# Side-chain preferences of a nanobody designed against citrate lyase acyl carrier protein

The starting design was a 117-residue nanobody, modelled with its CDR3 loop lying along a strand of the citrate lyase acyl carrier protein from Bacillota. Every structure and effect described here was computed, and none rests on a binding measurement.

Target sequence: MEIVQNAVAGTLESNDVFVSVEPGQGKLDIVVQSIVFEQFGKDIFNAAQEVCVQLRVENASLRLEDRGALDCTIKARVETALKRAGEVNNA

Starting nanobody: QLQLVESGGGLVQAGGSMRLSCAASGFTSDDEMGWHRQAPGKQRELVAKIRGSRTYYDDSVKGRFTISRDNTKNTVYLQMNSLKVEDTAVYYCAAIKDDGGHYSLYWGQGTQVTVSS

Predicted structure:
Amino acid sequence: MEIVQNAVAGTLESNDVFVSVEPGQGKLDIVVQSIVFEQFGKDIFNAAQEVCVQLRVENASLRLEDRGALDCTIKARVETALKRAGEVNNA
Amino acid sequence: QLQLVESGGGLVQAGGSMRLSCAASGFTSDDEMGWHRQAPGKQRELVAKIRGSRTYYDDSVKGRFTISRDNTKNTVYLQMNSLKVEDTAVYYCAAIKDDGGHYSLYWGQGTQVTVSS
């Protein structure tokens, strides 16, 4: 999947994650910010990476702003943001 | 500058062994490195990864595959033993640079492994 536009998914509310996606600079960059970063930052990254692997996203810039989201919520928000960012616009 | 180049793939009979190599120019032992594979019609899946002295293996390959790193050659290896037909896939080298929660991910081009019965 090629990332061709900016897109977002999720919220900054408790137990959610706000995911931002932009076109990449020739590689996949993922920035994780979380209220529980020290304990779970790598797990949050792993969830996001898993979705990128599944969708074959190798060139994108992602930011995750986590407020304690469950693993399944992280994956759902990342998938939604990536699919929105990979859509071809008719404009 | 940063580059991952896989080699060592090919055809092997079931029960056989094969060693894959990944030349990892511009990466160090502190970078997480690993192998993924993708069979026809399936999603790409993690096989094994290494960072420093710590390793991880998917349950489907535990006891059969060994990941290792030669820091003097900047090369990561996947030793695959007791190969099965279901191990047939394109194998990809991957690397992650982690700068305090900023993760940069890199992929090689892949090498085909075909296991015949």
């Amino acid at each position: 999947m090629e990332i061709v536009q900016n897109a977002v998914a999720g919220t900054l509310e408790s137990n959610d994650v706000f995911v931002s996606v932009e076109p990449g600079q020739g590689k996949l960059d993922i920035v994780v910010q979380s209220i529980v970063f020290e304990q779970f930052g790598k797990d949050i990254f792993n969830a996001a990476q898993e979705v990128c692997v599944q969708l074959r996203v190798e060139n994108a810039s992602l930011r995750l702003e986590d407020r304690g989201a469950l693993d399944c919520t992280i994956k759902a928000r990342v998938e939604t943001a990536l699919k929105r960012a990979g859509e071809v616009n008719n404009a | 500058q940063l580059q991952l180049v896989e080699s060592g793939g090919g055809l092997v009979q079931a029960g056989g062994s094969m060693r894959l190599s990944c030349a990892a120019s511009g990466f160090t032992s502190d970078d997480e490195m690993g192998w993924h594979r993708q069979a026809p019609g399936k999603q790409r899946e993690l096989v094994a990864k290494i960072r420093g002295s710590r390793t991880y293996y998917d349950d489907s390959v535990k006891g059969r595959f060994t990941i290792s790193r030669d820091n003097t050659k900047n090369t990561v290896y996947l030793q695959m033993n007791s190969l099965k037909v279901e191990d047939t896939a394109v194998y990809y080298c991957a690397a992650i640079k982690d700068d305090g929660g900023h993760y940069s991910l890199y992929w090689g081009q892949g090498t085909q492994v075909t296991v015949s019965s």

Residues are numbered sequentially along each chain, not by an antibody scheme. Binder Gly101, Tyr103 and Leu105 formed backbone hydrogen bonds with target Val32, Ile30 and Leu28, respectively, while binder Ile96, Tyr103 and Leu105 gathered around Phe45 on a target helix. The intervening His102 and Ser104 of the binder both hydrogen-bonded to target Asp29. Salt bridges joined binder Glu32 to target Lys42 and binder Arg44 to target Glu58, and the framework's Trp107 rested against target Val53 and Glu58.

Each round made substitutions in the current lead, the best nanobody up to that point.

## CDR3 and the neighbouring loops

Round 1 introduced Y103D+L105H. Both original side chains touched target Phe45, with the tyrosine also reaching target Val32 and the leucine target Leu28, Ile30 and Gln49. The pair was predicted to be highly deleterious. No reliable bound arrangement emerged, probably because polar groups suited this hydrophobic patch poorly, although the two effects could not be separated.

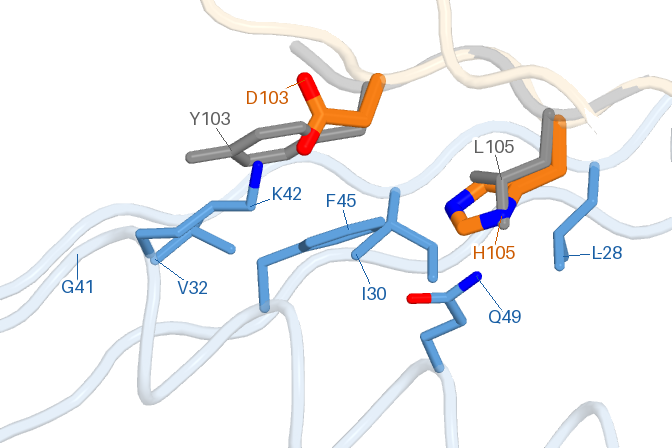
Y103D+L105H overlaid on the earlier pose near target Leu28, Val32 and Phe45, with old side chains gray, new ones orange and target residues blue. Here and below, any dashes link polar atoms that lie close in one sampled model; the text follows the consensus of the predictions, so the two can differ.

In round 2, E32D+G101L altered the CDR1 glutamate that paired with target Lys42 and the glycine bonded to target Val32. Predicted binding was much weaker, and the nanobody could not be placed with confidence. The shorter acid may have fallen short of the lysine, or leucine may have strained the loop.

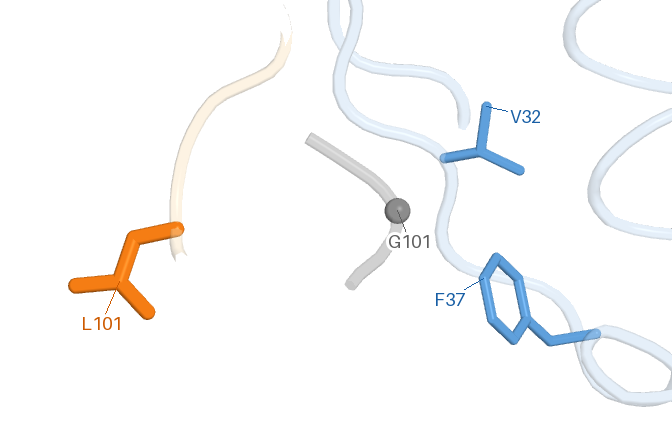
G101L overlaid on the earlier pose beside target Val32 and Phe37.

Round 3 tested R51L+I96V, replacing a CDR2 arginine with no steady target contact and a CDR3 isoleucine that leaned on target Phe45. The combination was predicted to be beneficial and became the current lead. Binder Val96 kept the phenylalanine contact, Leu51 grazed target Lys42, and framework His36 now met target Val53. Removing a positive charge near the lysine may have helped, as may a smaller side chain beside the helix, but neither was tested alone.

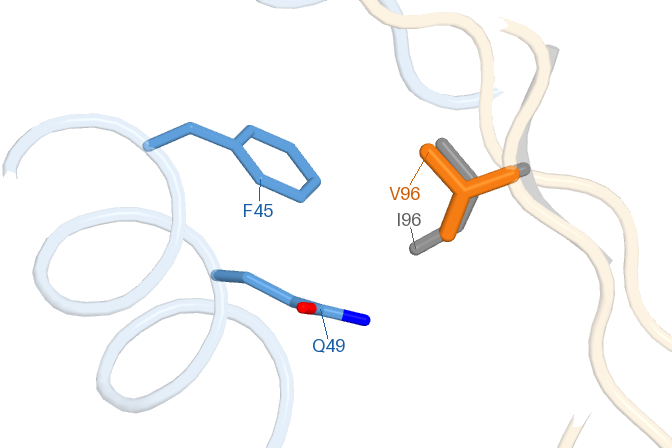
I96V beside target Phe45 and Gln49.

## The paired strand

Round 4 made the single substitution Y103M, where the tyrosine ring lay against target Val32 and Phe45. It was predicted to destabilize the complex severely, and no dependable pose remained. Since methionine is also hydrophobic, the site seemed to require the breadth or rigidity of a ring as well.

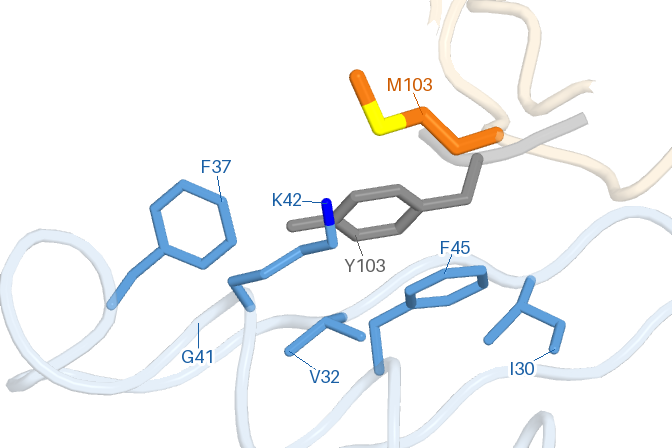
Y103M superimposed on the earlier pose among target Val32, Phe37 and Phe45.

Binder Ser104, which touched target Lys27 and hydrogen-bonded to target Asp29, was changed in round 5 by S104D. This was predicted to diminish binding sharply. The bound geometry became uncertain, plausibly because a hydroxyl donor had given way to a carboxylate that would repel the target aspartate.

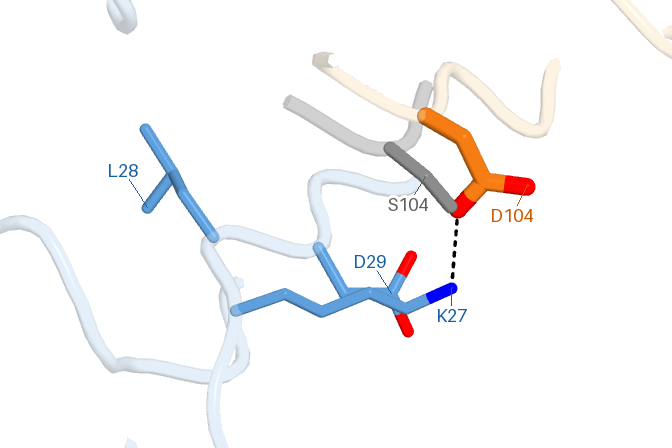
S104D with target Lys27, Leu28 and Asp29.

Round 6 applied G101H+L105D to the glycine paired with target Val32 and the leucine contacting target Leu28, Phe45 and Gln49. The substitutions were predicted to be very harmful and yielded no convincing complex. Burying an aspartate among nonpolar groups was a likely cost, though the histidine may have contributed.

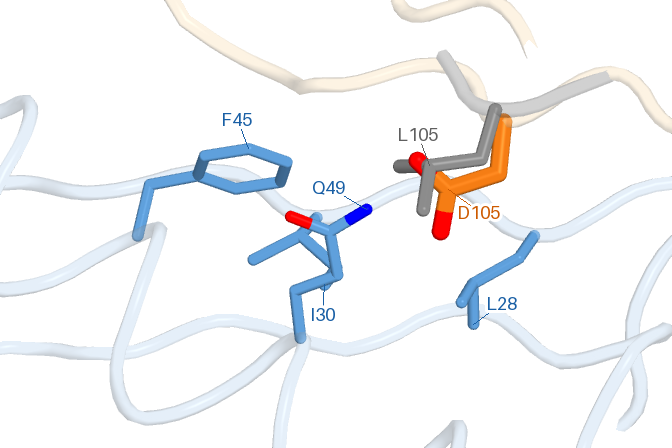
L105D overlaid on the earlier pose near target Leu28, Ile30, Phe45 and Gln49.

In round 7, H102Y replaced the histidine that hydrogen-bonded to target Asp29 and lay against target Val31. Much weaker binding was predicted, with no trustworthy placement of the nanobody. Tyrosine carries its donor group farther from the backbone and perhaps could not reproduce the bond to the aspartate.

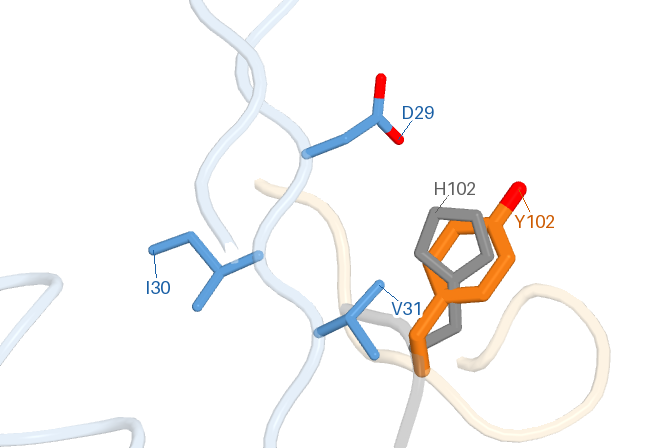
H102Y superimposed on the earlier pose beside target Asp29, Ile30 and Val31.

Round 8 examined L51G+Y103F, changing the leucine that brushed target Lys42 and the tyrosine against target Val32 and Phe45. Together they were predicted to be deleterious. Binder Phe103 retained those contacts and the backbone bond, and also reached target Phe37 and Lys42. However, binder Gly51 made no steady contact, and His36 lost touch with target Val53. Either the missing hydroxyl or a more flexible CDR2 could have been responsible.

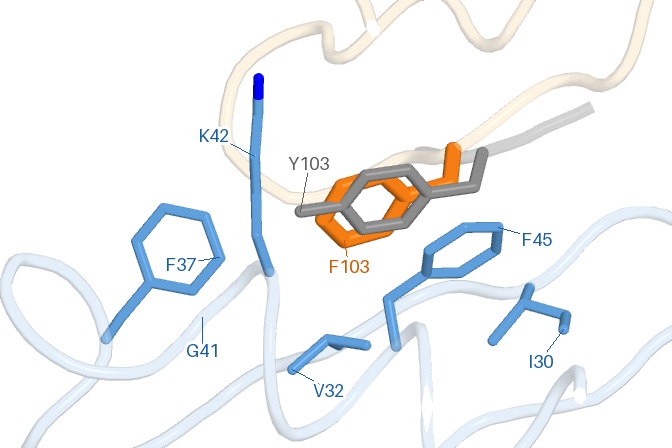
Y103F among target Val32, Phe37, Lys42 and Phe45.

G101Y, in round 9, added a side chain where the binder had met target Val32 through its backbone alone. Predicted binding was weaker. The tyrosine preserved that bond and gained contacts with target Val31 and Phe37, but binder Glu32 lost its salt bridge to target Lys42 and binder Leu105 parted from target Phe45. The added bulk apparently shifted the nanobody at the expense of more useful interactions.

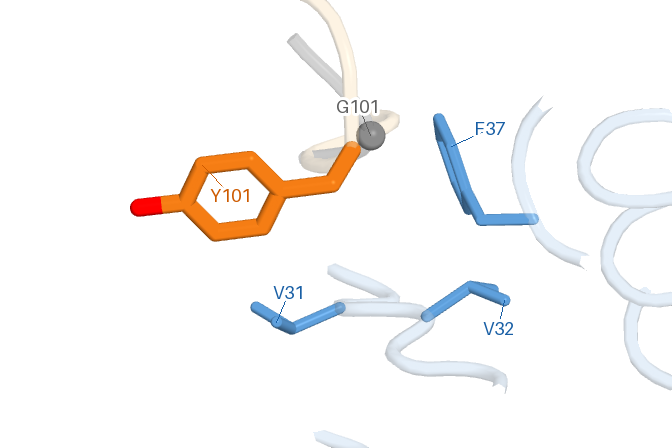
G101Y with target Val31, Val32 and Phe37.

## The surface around target Leu28

Round 10 introduced S104T+L105V. The serine had engaged target Lys27 and Asp29, and the leucine target Leu28, Phe45 and Gln49. This pair was predicted to boost binding and was carried forward in the current lead. Binder Thr104 kept the serine's contacts, while Val105 held its backbone bond and hydrophobic partners but no longer reached target Gln49. Both new residues are β-branched and favor extended backbones, which may have steadied the strand pairing.

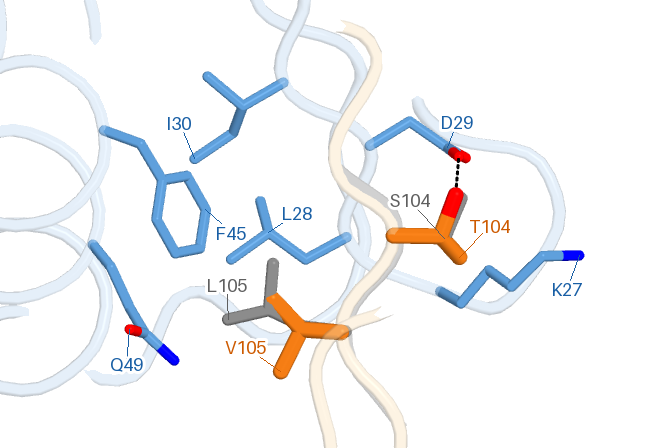
S104T+L105V near target Lys27, Leu28, Asp29 and Phe45.

In round 11, V105L restored leucine in place of the valine against target Leu28 and Phe45, leaving binder Thr104 intact. The reversal was predicted to destabilize the complex markedly. Leucine kept the valine's contacts and regained target Gln49, so the penalty was not a matter of lost partners. Valine itself therefore mattered, at least alongside the threonine, perhaps through its compactness or its preference for strands.

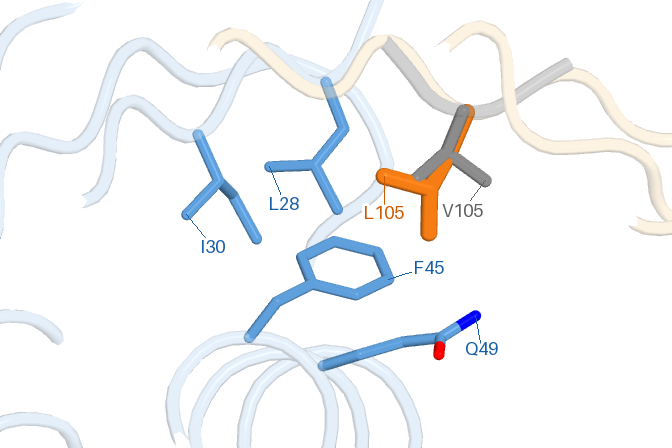
V105L beside target Leu28, Ile30, Phe45 and Gln49.

Round 12 changed the same valine, together with the glutamate bridging to target Lys42, through E32A+V105M. A large loss of binding was predicted, and the pose was left unresolved. Alanine could not form the salt bridge, and methionine may have shared leucine's drawbacks, so either might explain the result.

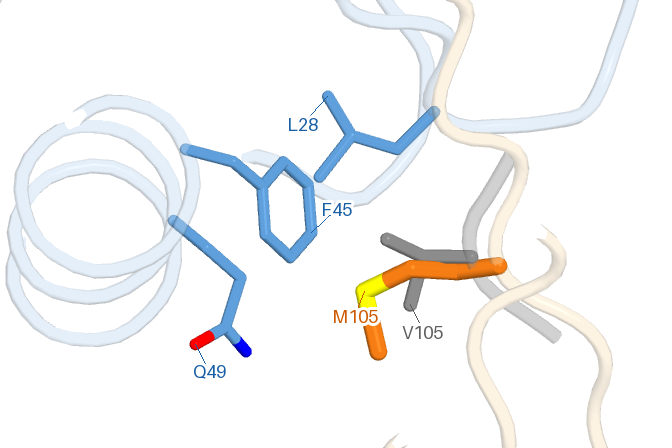
V105M with target Leu28, Phe45 and Gln49.

## The CDR3 turn and the adjoining strand

Binder Asp99 had no steady contact with the target when round 13 replaced it through D99R. The substitution was predicted to be helpful and joined the current lead. Arginine made no steady contact either, so direct interactions did not explain the gain. An effect on loop shape or longer-range electrostatics was possible.

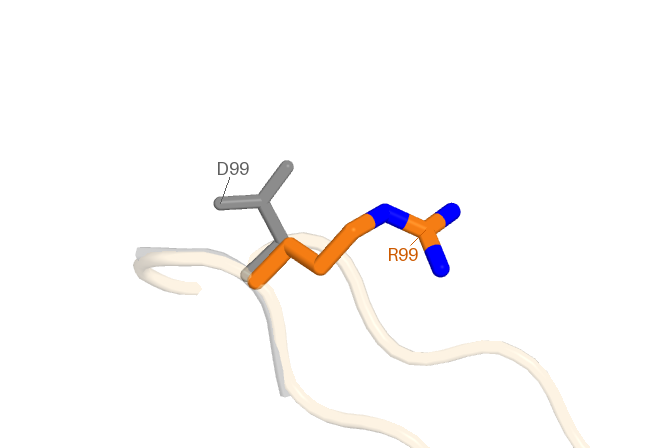
D99R, with no target residue close enough to be drawn.

Round 14 placed tryptophan at the histidine contacting target Asp29 and Val31. This substitution, H102W, was predicted to be strongly deleterious, and no credible complex was obtained. Tryptophan can donate a hydrogen bond, but its larger ring system probably could not do so in the same geometry.

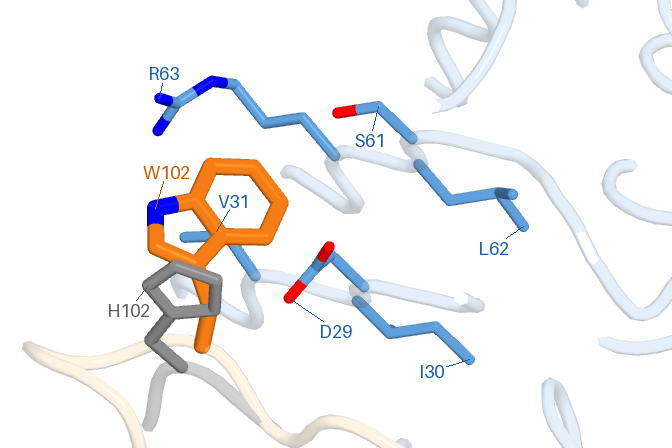
H102W overlaid on the earlier pose near target Asp29, Val31 and Arg63.

In round 15, G100R+Y106R replaced a glycine that skimmed target Phe37 and a tyrosine resting against target Lys27. Predicted binding was far weaker. The arginines kept those respective contacts, but binder Gln43 lost target Gln54, and binder Lys49 lost its hydrogen bond to target Asn46. Repulsion from target Lys27 or reduced freedom in the turn may have tilted the nanobody.

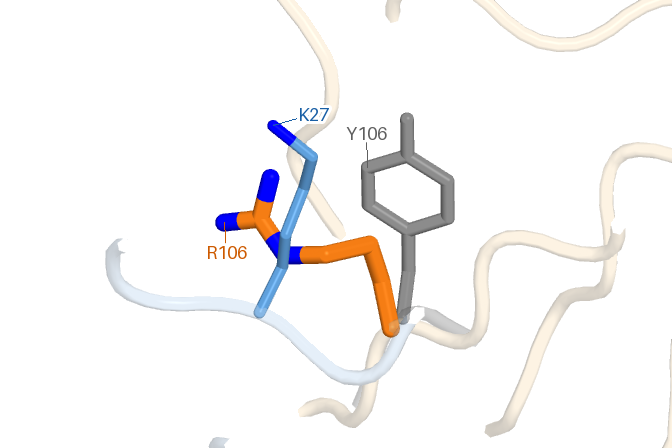
Y106R beside target Lys27.

Round 16 tested H102F, again at the binder's contact with target Asp29 and Val31. It was predicted to diminish binding greatly, leaving the nanobody without a reliable position. Phenylalanine offers no donor to the aspartate. Taken with tyrosine and tryptophan, it suggested that this site needed a small polar ring and that aromatic character alone was insufficient.

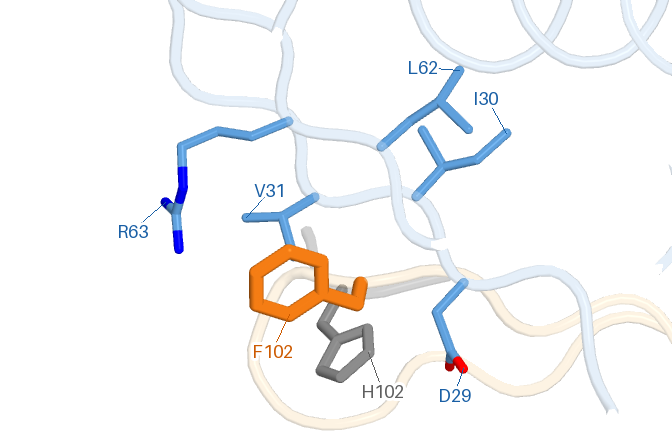
H102F superimposed on the earlier pose near target Asp29, Val31 and Arg63.

In round 17, Y103K replaced the tyrosine that by then touched target Val32, Lys42 and Phe45. The change was predicted to be severely harmful, and no well-defined complex resulted. Lysine presumably sacrificed the ring's packing while bringing a positive charge close to target Lys42.

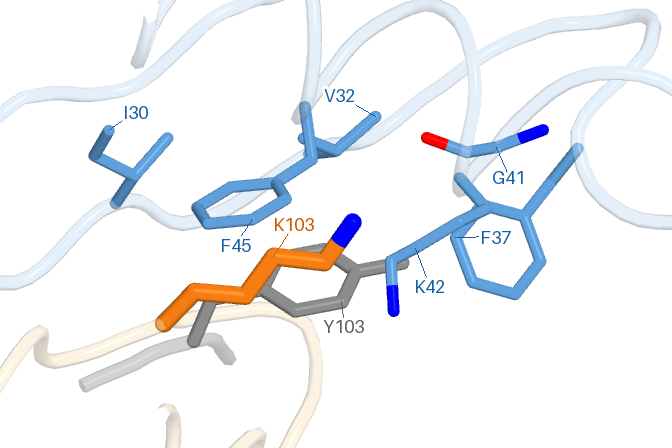
Y103K overlaid on the earlier pose among target Val32, Lys42 and Phe45.

## The interface as a whole

The best design of the series carried R51L+I96V+D99R+S104T+L105V. Its interface was modelled with confidence, and its predicted binding was much stronger than that of the starting nanobody.

Final nanobody: QLQLVESGGGLVQAGGSMRLSCAASGFTSDDEMGWHRQAPGKQRELVAKILGSRTYYDDSVKGRFTISRDNTKNTVYLQMNSLKVEDTAVYYCAAVKDRGGHYTVYWGQGTQVTVSS

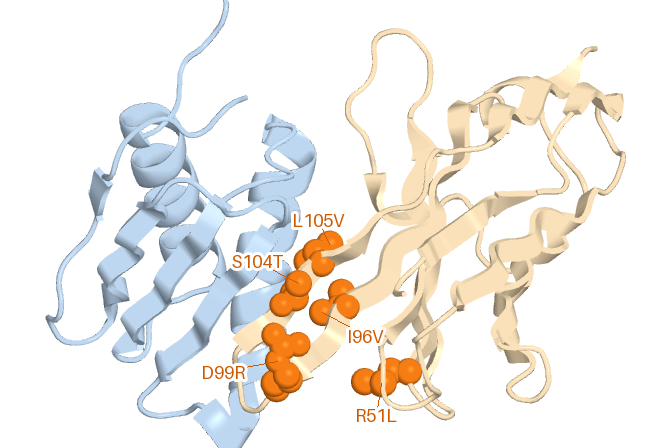
The whole final complex, with the target pale blue, the binder pale orange and side chains that differ from the start shown as orange spheres.

Overall, the predictions favored a binder whose CDR3 paired, backbone to backbone, with target Leu28, Ile30 and Val32. On the side facing target Phe45, they preferred an aromatic residue at binder position 103, with tyrosine the best supported, and a compact valine at 105, accompanied by Val96. On the side facing target Asp29, they preferred histidine at 102 and a small hydroxyl-bearing residue at 104. Glycine remained the best option tried at 101. Away from the strand, the best design kept the salt bridge from binder Glu32 to target Lys42 and the framework contacts with target Val53 and Glu58, and arginine was favored over aspartate at binder position 99.

The predictions argued against charged residues in the hydrophobic patch, an acid beside target Asp29, larger rings at binder position 102 and longer side chains at 105. Added contacts were no assurance of stronger predicted binding, since both Tyr101 and Leu105 in the binder reached more of the target than their smaller counterparts and still fared worse.